Researcher: The target is pyrroloquinoline quinone biosynthesis protein PqqD from Streptomyces: MTAASVGPSDVPRRSLGFRVRQVGSGLVIGFRDQALELSGSAELIYRCVDGHRTVEAVAAVVAAEYGINQAQAVADAAEFIGELAALGILTIQDV

The starting antibody Fv, numbered sequentially along its heavy (H:) and light (L:) chains, is: VH: QVQLVQSGAEVKKPGSSVKVSCEASGVTFSDYTISWVRQAPGQGLEWMGGIKLSDGTTNYAQKFQGRVTITADGLTSTVYMELSRLRSEDTAVYFCARSRPFFINLKNVFGIWGQGTMVTVSA VL: DIQMTQSPSSLSASVGDRVTITCRASQSIDKYLNWYQQKPGKAPSLLIFSASILQSGVPSRFSGSGSGTDFTLTISSLQPEDFATYYCQQSYSIPTTFGQGTKVEIK

Structure prediction before any mutation:
Amino acid sequence: MTAASVGPSDVPRRSLGFRVRQVGSGLVIGFRDQALELSGSAELIYRCVDGHRTVEAVAAVVAAEYGINQAQAVADAAEFIGELAALGILTIQDV
Amino acid sequence: QVQLVQSGAEVKKPGSSVKVSCEASGVTFSDYTISWVRQAPGQGLEWMGGIKLSDGTTNYAQKFQGRVTITADGLTSTVYMELSRLRSEDTAVYFCARSRPFFINLKNVFGIWGQGTMVTVSA
Amino acid sequence: DIQMTQSPSSLSASVGDRVTITCRASQSIDKYLNWYQQKPGKAPSLLIFSASILQSGVPSRFSGSGSGTDFTLTISSLQPEDFATYYCQQSYSIPTTFGQGTKVEIK
Repeated sequence: MTAASVGPSDVPRRSLGFRVRQVGSGLVIGFRDQALELSGSAELIYRCVDGHRTVEAVAAVVAAEYGINQAQAVADAAEFIGELAALGILTIQDV
Repeated sequence: QVQLVQSGAEVKKPGSSVKVSCEASGVTFSDYTISWVRQAPGQGLEWMGGIKLSDGTTNYAQKFQGRVTITADGLTSTVYMELSRLRSEDTAVYFCARSRPFFINLKNVFGIWGQGTMVTVSA
Repeated sequence: DIQMTQSPSSLSASVGDRVTITCRASQSIDKYLNWYQQKPGKAPSLLIFSASILQSGVPSRFSGSGSGTDFTLTISSLQPEDFATYYCQQSYSIPTTFGQGTKVEIK
């Protein structure tokens, strides 16, 4: 299965069984026996995934925060959400 | 989808320079590094250096310090690697590669690679 | 610089075999060890990062293990498309360095 095609209308949600910790100034996701340390933009995207927002809606929050256009924010959000979906940390809801 | 597309093959004489381009397609805000990795015929992989696109910070392997220059053009999303004072030992395929974005602790993990550019140095 | 030593340099195997490739770092690199596959005339492709995490799209017959200095790539049941050269790479410190490669050939 390829998880490569995450689109603007997809609705991601956080999977059960993953722990998220604030460590210093950053957000860290526990994954198996490792820690995945998020960048600032990745942290914002992750915090916006609530099971209700589309990728496009998540991207709108990112665009507003970083002062970038919507297309850039959609590309960034889709890539990150797709990577976390491939790891099973997020899931894409079927509608 | 992000792709890295490199310039075409080059034939160069010893003592000259070569400049290879690597164009990133796809729109992304994420901070990442474009690195250059070369492979001489029948040999393994050798990292040469990289550039962090957000601020232009470069790092070079000491072996290439003073001979390699990596630059970026943010308007065209293109990274360039220039290698000077070429020798026959510089004959190799030169790859650009993008680091994984988003994860601070996964720097220099190369998830996307260009197709490679053959550079042949001969008299 | 951190030297990465792979073993073996080459091996011959049949479809269906279990294949094990090892990689040793000259000093501890924690879990910052990545595996790449390269077919002739092609760029390398990422198989495994952080010692044991499969890259998206990589078949589950590939697995990685280890930490510190000793690492292993395992192909549980070799397939025809797995005949390639495999490289380990440390991403613990600059300069990032690769092992010399292990060529997996059909017997």

Modeller: Every structure and binding outcome here is a prediction, with no measurement behind it.

Researcher: Does swapping H:arginine 100 to valine and H:asparagine 105 to tyrosine raise, lower or preserve predicted binding?

Modeller: It lowers it sharply. In the starting design, our reference, these CDR-H3 residues make polar contacts: H:Arg100 forms a salt bridge with target Glu83, and H:Asn105 hydrogen-bonds to the backbone of target Ala35 and Glu37. The candidate cannot be placed reliably, so its contacts are unknown. Tyrosine may be too bulky beside that backbone, but neither swap is isolated.

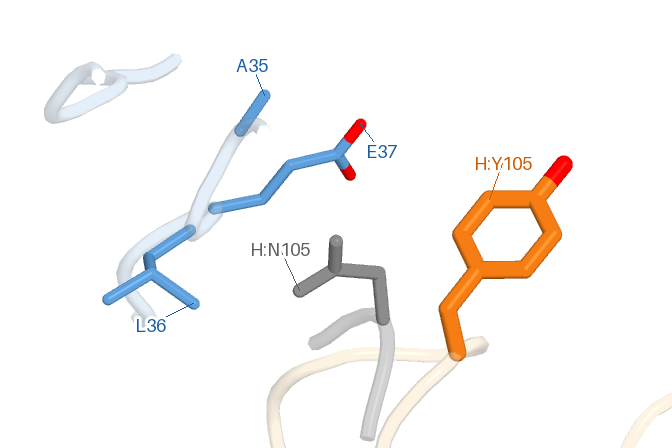
H:asparagine 105 to tyrosine is overlaid on the earlier pose, with the old side chain gray, the new one orange, and target Ala35, Leu36 and Glu37 blue. These views use one predicted model apiece and draw its polar contacts as dashes; the text counts only contacts that most of the models share.

Researcher: Does L:tyrosine 32 to leucine reduce predicted binding?

Modeller: Yes, it reduces it. Neither side chain at this CDR-L1 position holds a consistent target contact, so contacts don't explain the drop. The ring might support neighbouring binder loops.

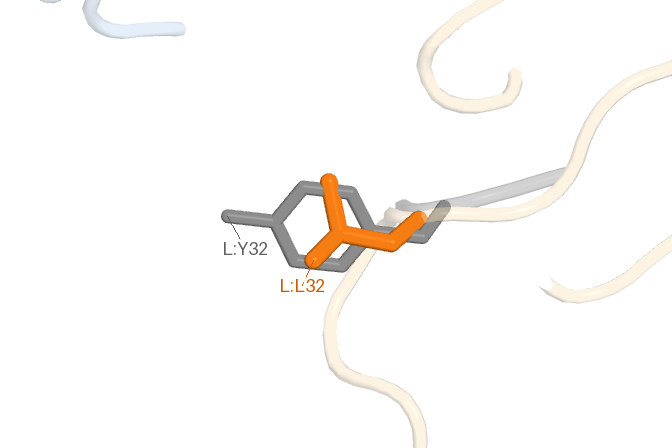
L:tyrosine 32 to leucine is shown, with no target residue near enough to draw.

Researcher: Quick check on H:phenylalanine 103 to tryptophan: predicted gain, loss or wash?

Modeller: A large loss. H:Phe103 in CDR-H3 nestles against a hydrophobic patch of target Leu36, Leu38, Phe80 and Leu84. With tryptophan, no dependable binding arrangement emerges, suggesting that the patch cannot accommodate the larger ring system.

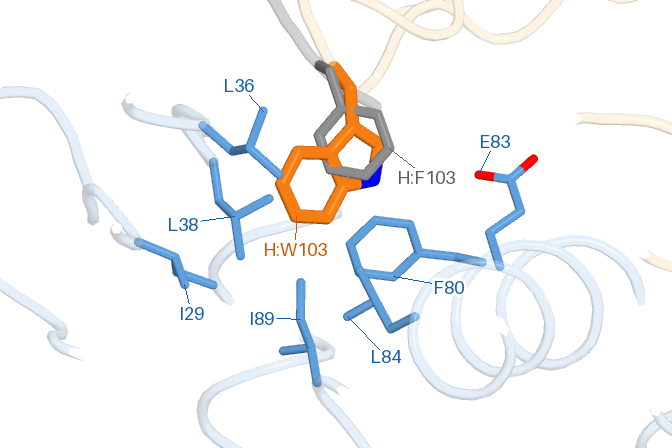
H:phenylalanine 103 to tryptophan is shown among target Leu36, Leu38, Phe80 and Leu84.

Researcher: Up, down or flat: where does modelled binding go with H:tyrosine 32 to alanine and H:isoleucine 104 to lysine?

Modeller: Up, and this candidate becomes the reference. Neither residue at H:32, in CDR-H1, steadily engages the target. Like isoleucine, H:Lys104 pairs its backbone with that of target Glu37 and rests against Leu38 and Ser39. Elsewhere, H:Phe29 leaves target Tyr66 and Ile68, and H:Ser30 loses its backbone hydrogen bond to target Asp76. A positive charge near Glu37 plausibly helps, though either swap could be responsible.

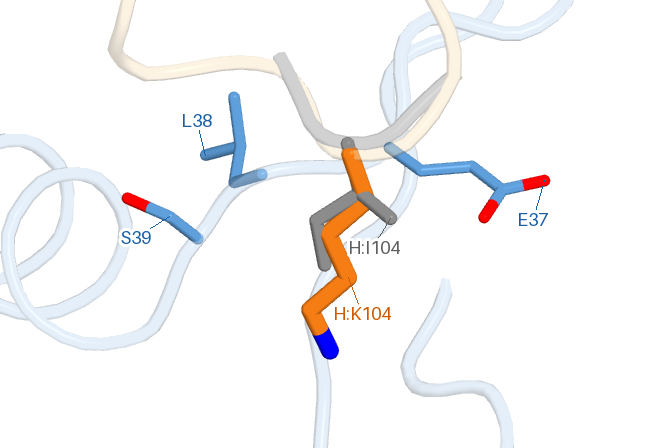
H:isoleucine 104 to lysine is shown beside target Glu37, Leu38 and Ser39.

Researcher: Is H:lysine 104 to isoleucine, with L:lysine 31 to asparagine, expected to raise, lower or preserve binding?

Modeller: To lower it. H:Ile104 keeps the backbone pairing with target Glu37. In CDR-L1, L:Lys31 has a salt bridge to target Asp33, whereas asparagine offers only a hydrogen bond to target Gln34. H:Phe102 also loses contact with target Glu83. Each swap removes a positive charge near an acidic residue, which may explain the decline.

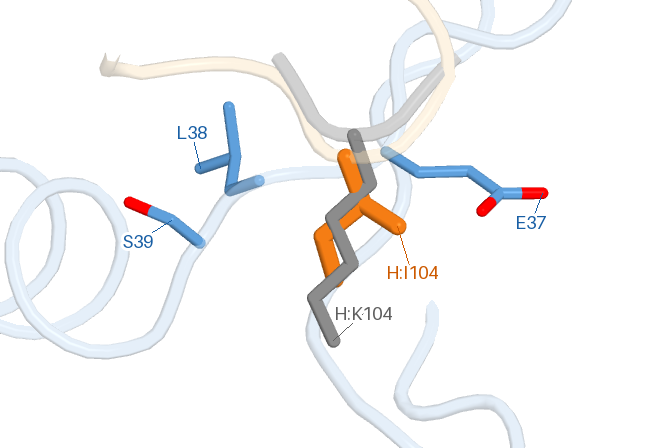
H:lysine 104 to isoleucine is shown with target Glu37, Leu38 and Ser39.

Researcher: Does H:lysine 104 to isoleucine reduce predicted binding when paired with L:tyrosine 32 to asparagine?

Modeller: Yes, it does. Isoleucine again keeps the backbone bond and lies along target Glu37, Leu38 and Ser39, while L:32 still has no lasting target contact. This fits a preference for H:Lys104, but replacing L:Tyr32 with leucine is unfavorable by itself, so the blame is uncertain.

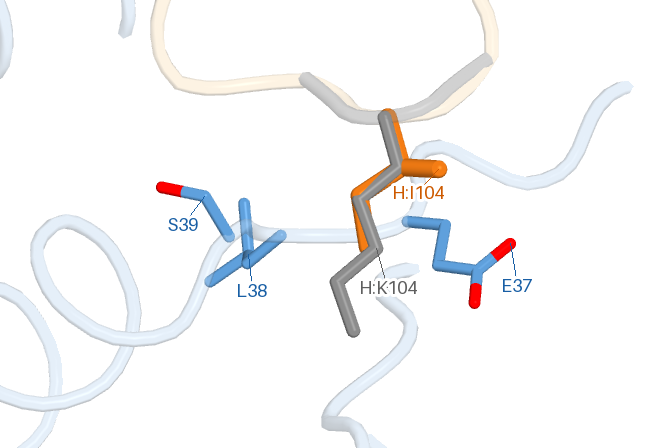
Target Glu37, Leu38 and Ser39 are drawn around H:lysine 104 to isoleucine.

Researcher: H:phenylalanine 29 to leucine plus H:phenylalanine 102 to leucine: predicted gain, loss or wash?

Modeller: About a wash, so the reference stays. H:Leu29 retains contact with target Asp76 and adds Phe80. H:Leu102 keeps the backbone pairing with target Ser39 and contact with Phe80, trading Ala42, Glu79 and Glu83 for Leu84. H:Arg100 gains salt bridges to target Asp76 and Glu79, while H:Phe103 loses packing against target Phe80, and H:Asn105 against target Glu37. These changes may cancel out.

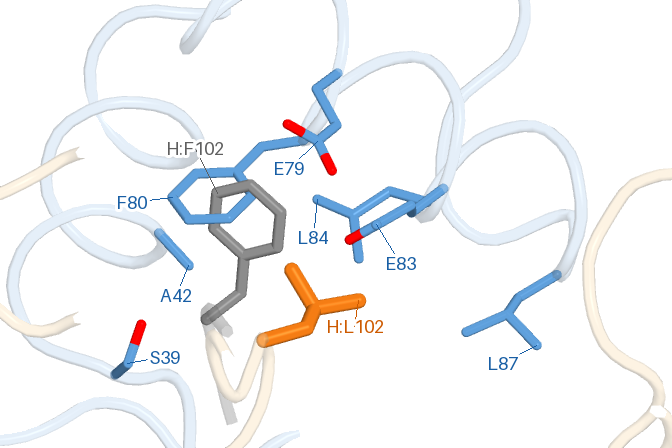
H:phenylalanine 102 to leucine is shown with target Ser39, Ala42, Glu79, Phe80, Glu83 and Leu84.

Researcher: With H:phenylalanine 103 to histidine and H:lysine 104 to histidine, is computed binding up, down or flat?

Modeller: Far down. The reference covers the target's hydrophobic patch with H:Phe103 and follows its strand with H:Lys104, but this candidate has no trustworthy placement. Polar histidine probably suits those target leucines poorly, though losing lysine's charge may also matter.

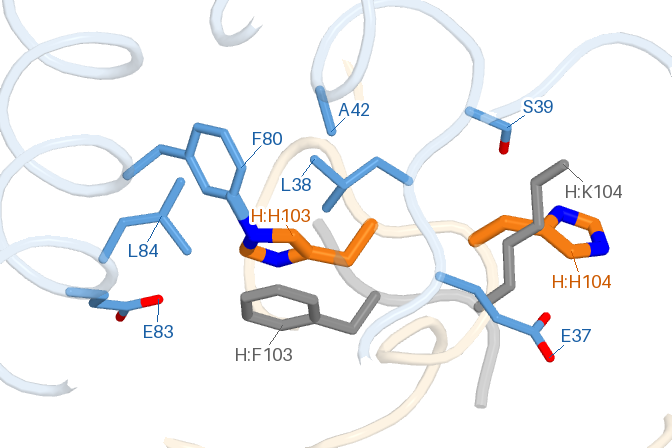
H:phenylalanine 103 to histidine and H:lysine 104 to histidine are shown near target Glu37, Leu38, Ser39, Phe80 and Leu84.

Researcher: Does H:glycine 111 to asparagine raise, lower or preserve predicted binding?

Modeller: It raises it, and the swap joins the reference. Glycine here in CDR-H3 has no stable target contact, and asparagine only grazes target Glu79 and Glu83. Such faint contact explains little. Replacing flexible glycine might steady the loop.

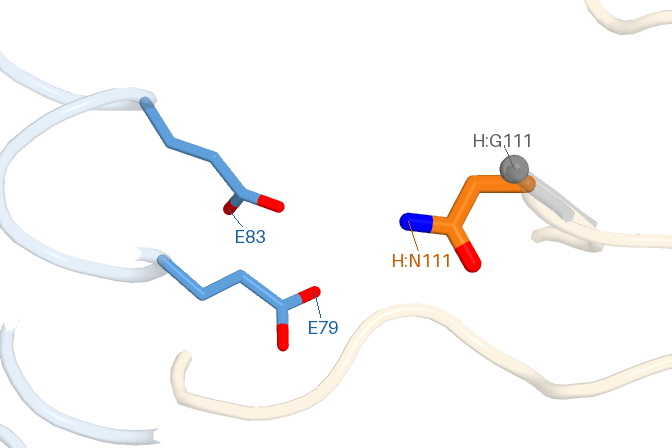
H:glycine 111 to asparagine is shown near target Glu79 and Glu83.

Researcher: Do H:valine 27 to serine and H:lysine 104 to tyrosine reduce modelled binding?

Modeller: Yes, greatly. In CDR-H1, H:Val27 leans on target Gln72, while serine instead meets target Ala75 and hydrogen-bonds to Asp76 and Glu79. H:Tyr104 keeps the backbone pairing with target Glu37, stops packing against it, and bonds to the backbone of target Gly40. The new hydrogen bonds may not repay the cost of shedding water and losing lysine's charge, but the contacts alone don't explain so large a drop.

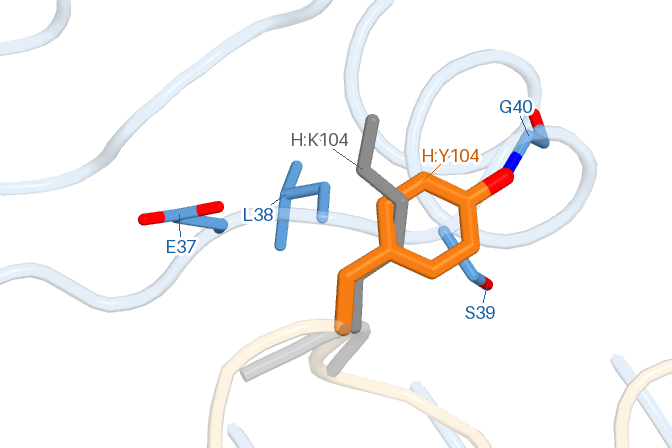
H:lysine 104 to tyrosine is shown along target Glu37, Leu38, Ser39 and Gly40.

Researcher: Is the prediction a gain, loss or wash for H:asparagine 105 to threonine with H:leucine 106 to isoleucine?

Modeller: A large loss. Threonine keeps asparagine's hydrogen bond to the backbone of target Glu37 but loses the one to Ala35. H:106 only brushes target Leu36 either way. Asparagine's longer reach may matter, or adjacent beta-branched side chains may strain the loop.

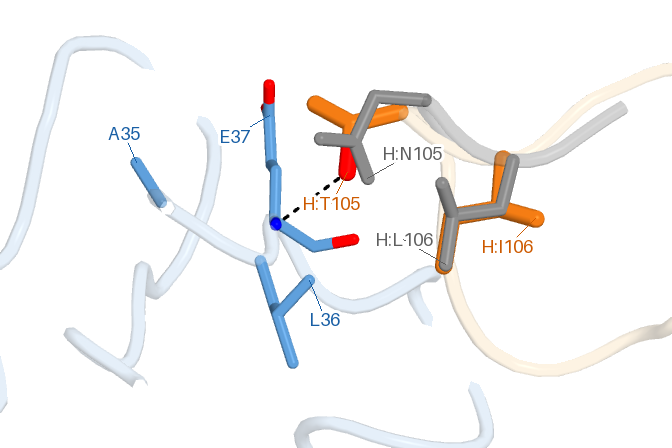
H:asparagine 105 to threonine and H:leucine 106 to isoleucine are shown beside target Ala35, Leu36 and Glu37.

Researcher: Up, down or flat: how do H:arginine 100 to leucine and H:lysine 107 to proline move predicted binding?

Modeller: Up, and both enter the reference. The salt bridge from H:100 to target Glu83 disappears, and neither new residue steadily touches the target, nor does the old H:Lys107. However, the H:Pro101 backbone gains a hydrogen bond to target Ser39, and L:Ile53 reaches target Leu87. H:Phe102 lets go of target Ala42, and H:Phe103 of target Phe80. The benefit looks indirect, perhaps from a reshaped or stiffer CDR-H3, and cannot be assigned to one swap.

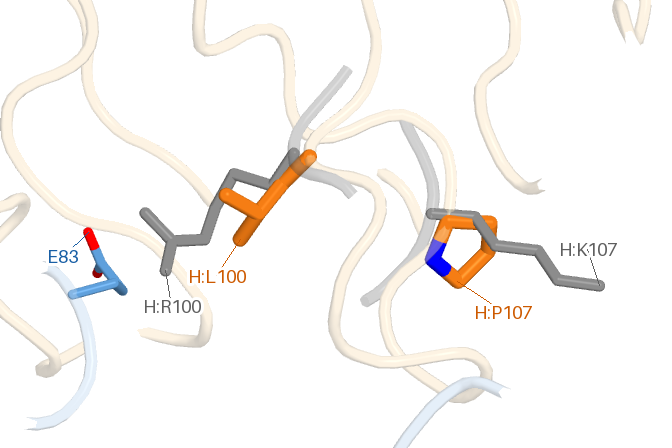
H:arginine 100 to leucine and H:lysine 107 to proline are shown with target Glu83.

Researcher: Do H:phenylalanine 102 to arginine and L:serine 52 to alanine raise, lower or preserve computed binding?

Modeller: They lower it steeply. H:Arg102 keeps the backbone pairing with target Ser39 and contact with Phe80, leaves Glu83, and adds a salt bridge to Glu79 and a bond to the Asp76 backbone. In CDR-L2, alanine loses serine's hydrogen bonds to target Arg32 and Gln34. The binder shifts, taking L:Ile53 off Gln34 and bringing H:Phe29 onto target Val62, Tyr66 and Ile68. A loosened light-chain grip or a charge beside the hydrophobic patch could be responsible.

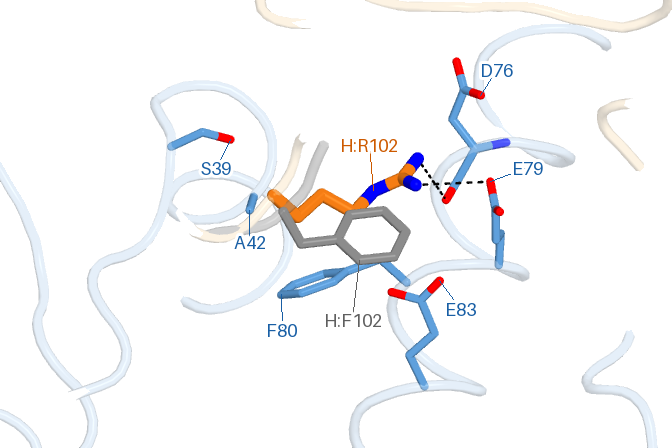
H:phenylalanine 102 to arginine is shown among target Ser39, Ala42, Asp76, Glu79, Phe80 and Glu83.

Researcher: Are H:lysine 104 to threonine and H:leucine 106 to threonine predicted to reduce binding?

Modeller: Yes, severely. In the current reference, H:Lys104 has a salt bridge to target Glu37 as well as its backbone pairing, and H:Leu106 skims target Leu36. The candidate finds no convincing fit. Threonine cannot supply that charge, and branching close to the backbone may disturb the loop.

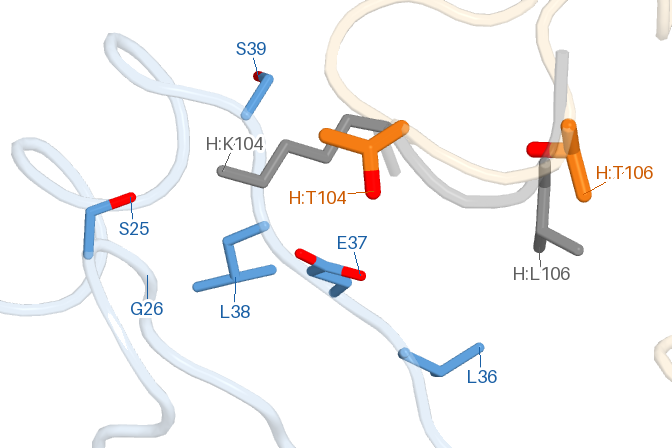
H:lysine 104 to threonine and H:leucine 106 to threonine are overlaid on the earlier pose near target Leu36, Glu37, Leu38 and Ser39.

Researcher: Quick check on L:serine 50 to aspartate: modelled gain, loss or wash?

Modeller: A loss. Either residue at this CDR-L2 position hydrogen-bonds to target Gln34 through backbone and side chain, so the contacts offer no explanation. A negative charge may be unwelcome against this rather acidic site.

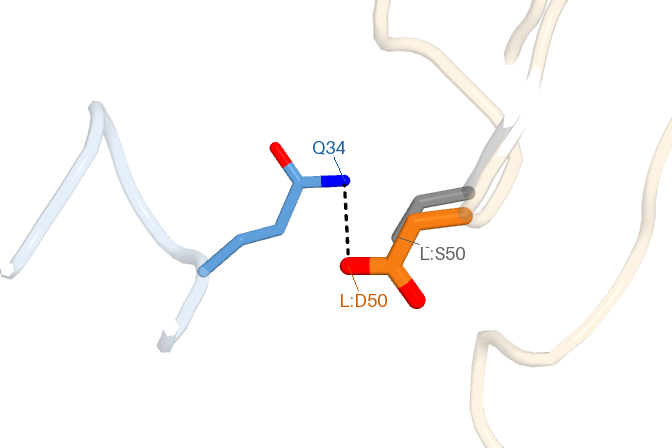
L:serine 50 to aspartate is shown beside target Gln34.

Researcher: Is predicted binding up, down or flat with L:glutamine 55 to leucine and L:serine 56 to threonine?

Modeller: Roughly flat, so neither is kept. L:55 remains at the fringe of target Glu83. Where L:Ser56 makes only glancing contact, threonine hydrogen-bonds to Glu83 and rests against it and target Ala86. Contacts at this edge may add little.

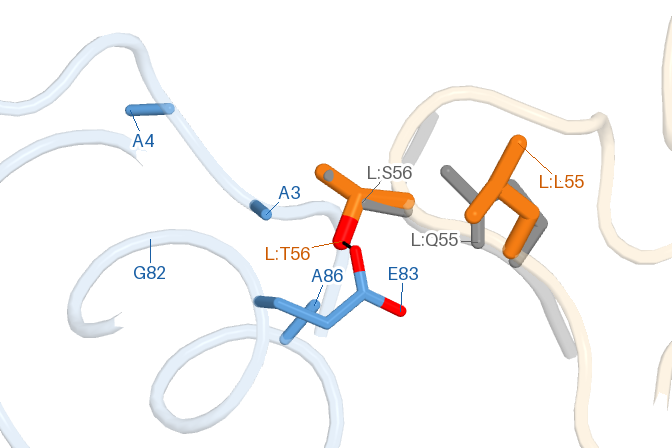
L:glutamine 55 to leucine and L:serine 56 to threonine are shown near target Ala3, Gly82, Glu83 and Ala86.

Researcher: Which design comes out best overall?

Modeller: The one carrying H:tyrosine 32 to alanine, H:arginine 100 to leucine, H:isoleucine 104 to lysine, H:lysine 107 to proline and H:glycine 111 to asparagine. It is predicted to bind far better than the start, with a confidently modelled interface.

Its sequence is: VH: QVQLVQSGAEVKKPGSSVKVSCEASGVTFSDATISWVRQAPGQGLEWMGGIKLSDGTTNYAQKFQGRVTITADGLTSTVYMELSRLRSEDTAVYFCARSLPFFKNLPNVFNIWGQGTMVTVSA VL: DIQMTQSPSSLSASVGDRVTITCRASQSIDKYLNWYQQKPGKAPSLLIFSASILQSGVPSRFSGSGSGTDFTLTISSLQPEDFATYYCQQSYSIPTTFGQGTKVEIK

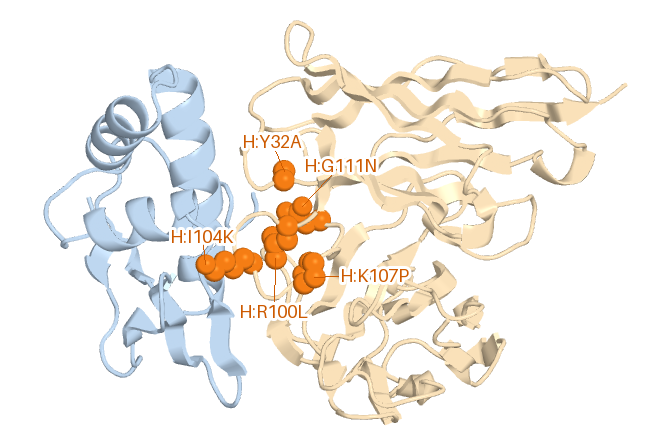
The whole final complex is shown with the target pale blue, the binder pale orange, and side chains that differ from the start as orange spheres.

Researcher: What does this target want from a binder?

Modeller: The predictions favor a CDR-H3 that pairs backbones with the target, H:102 with Ser39 and H:104 with Glu37. They favor a hydrophobic residue at H:102, phenylalanine or possibly leucine, and phenylalanine at H:103 against target Leu36, Leu38 and Leu84. Lysine at H:104 complements Glu37, and asparagine at H:105 reaches the target backbone at Ala35 and Glu37.

Around that core, the favored design keeps H:Arg98 opposite target Glu79, L:Lys31 opposite target Asp33, and CDR-H1 along target Gln72 to Asp76. Small, neutral L:Ser50 and L:Ser52 bond to target Gln34, while hydrophobic L:Ile53 meets target Phe31 and Leu87. The predictions also favor L:Tyr32, H:Asn111, and H:Leu100 together with H:Pro107, despite little direct contact.

They argue against tryptophan at H:103, aspartate at L:50 and leucine at L:32. Less certainly, because the swaps come in pairs, they discourage arginine at H:102, histidine at H:103, and replacing H:Lys104 or H:Asn105. Extra hydrogen bonds or salt bridges alone do not ensure better predicted binding.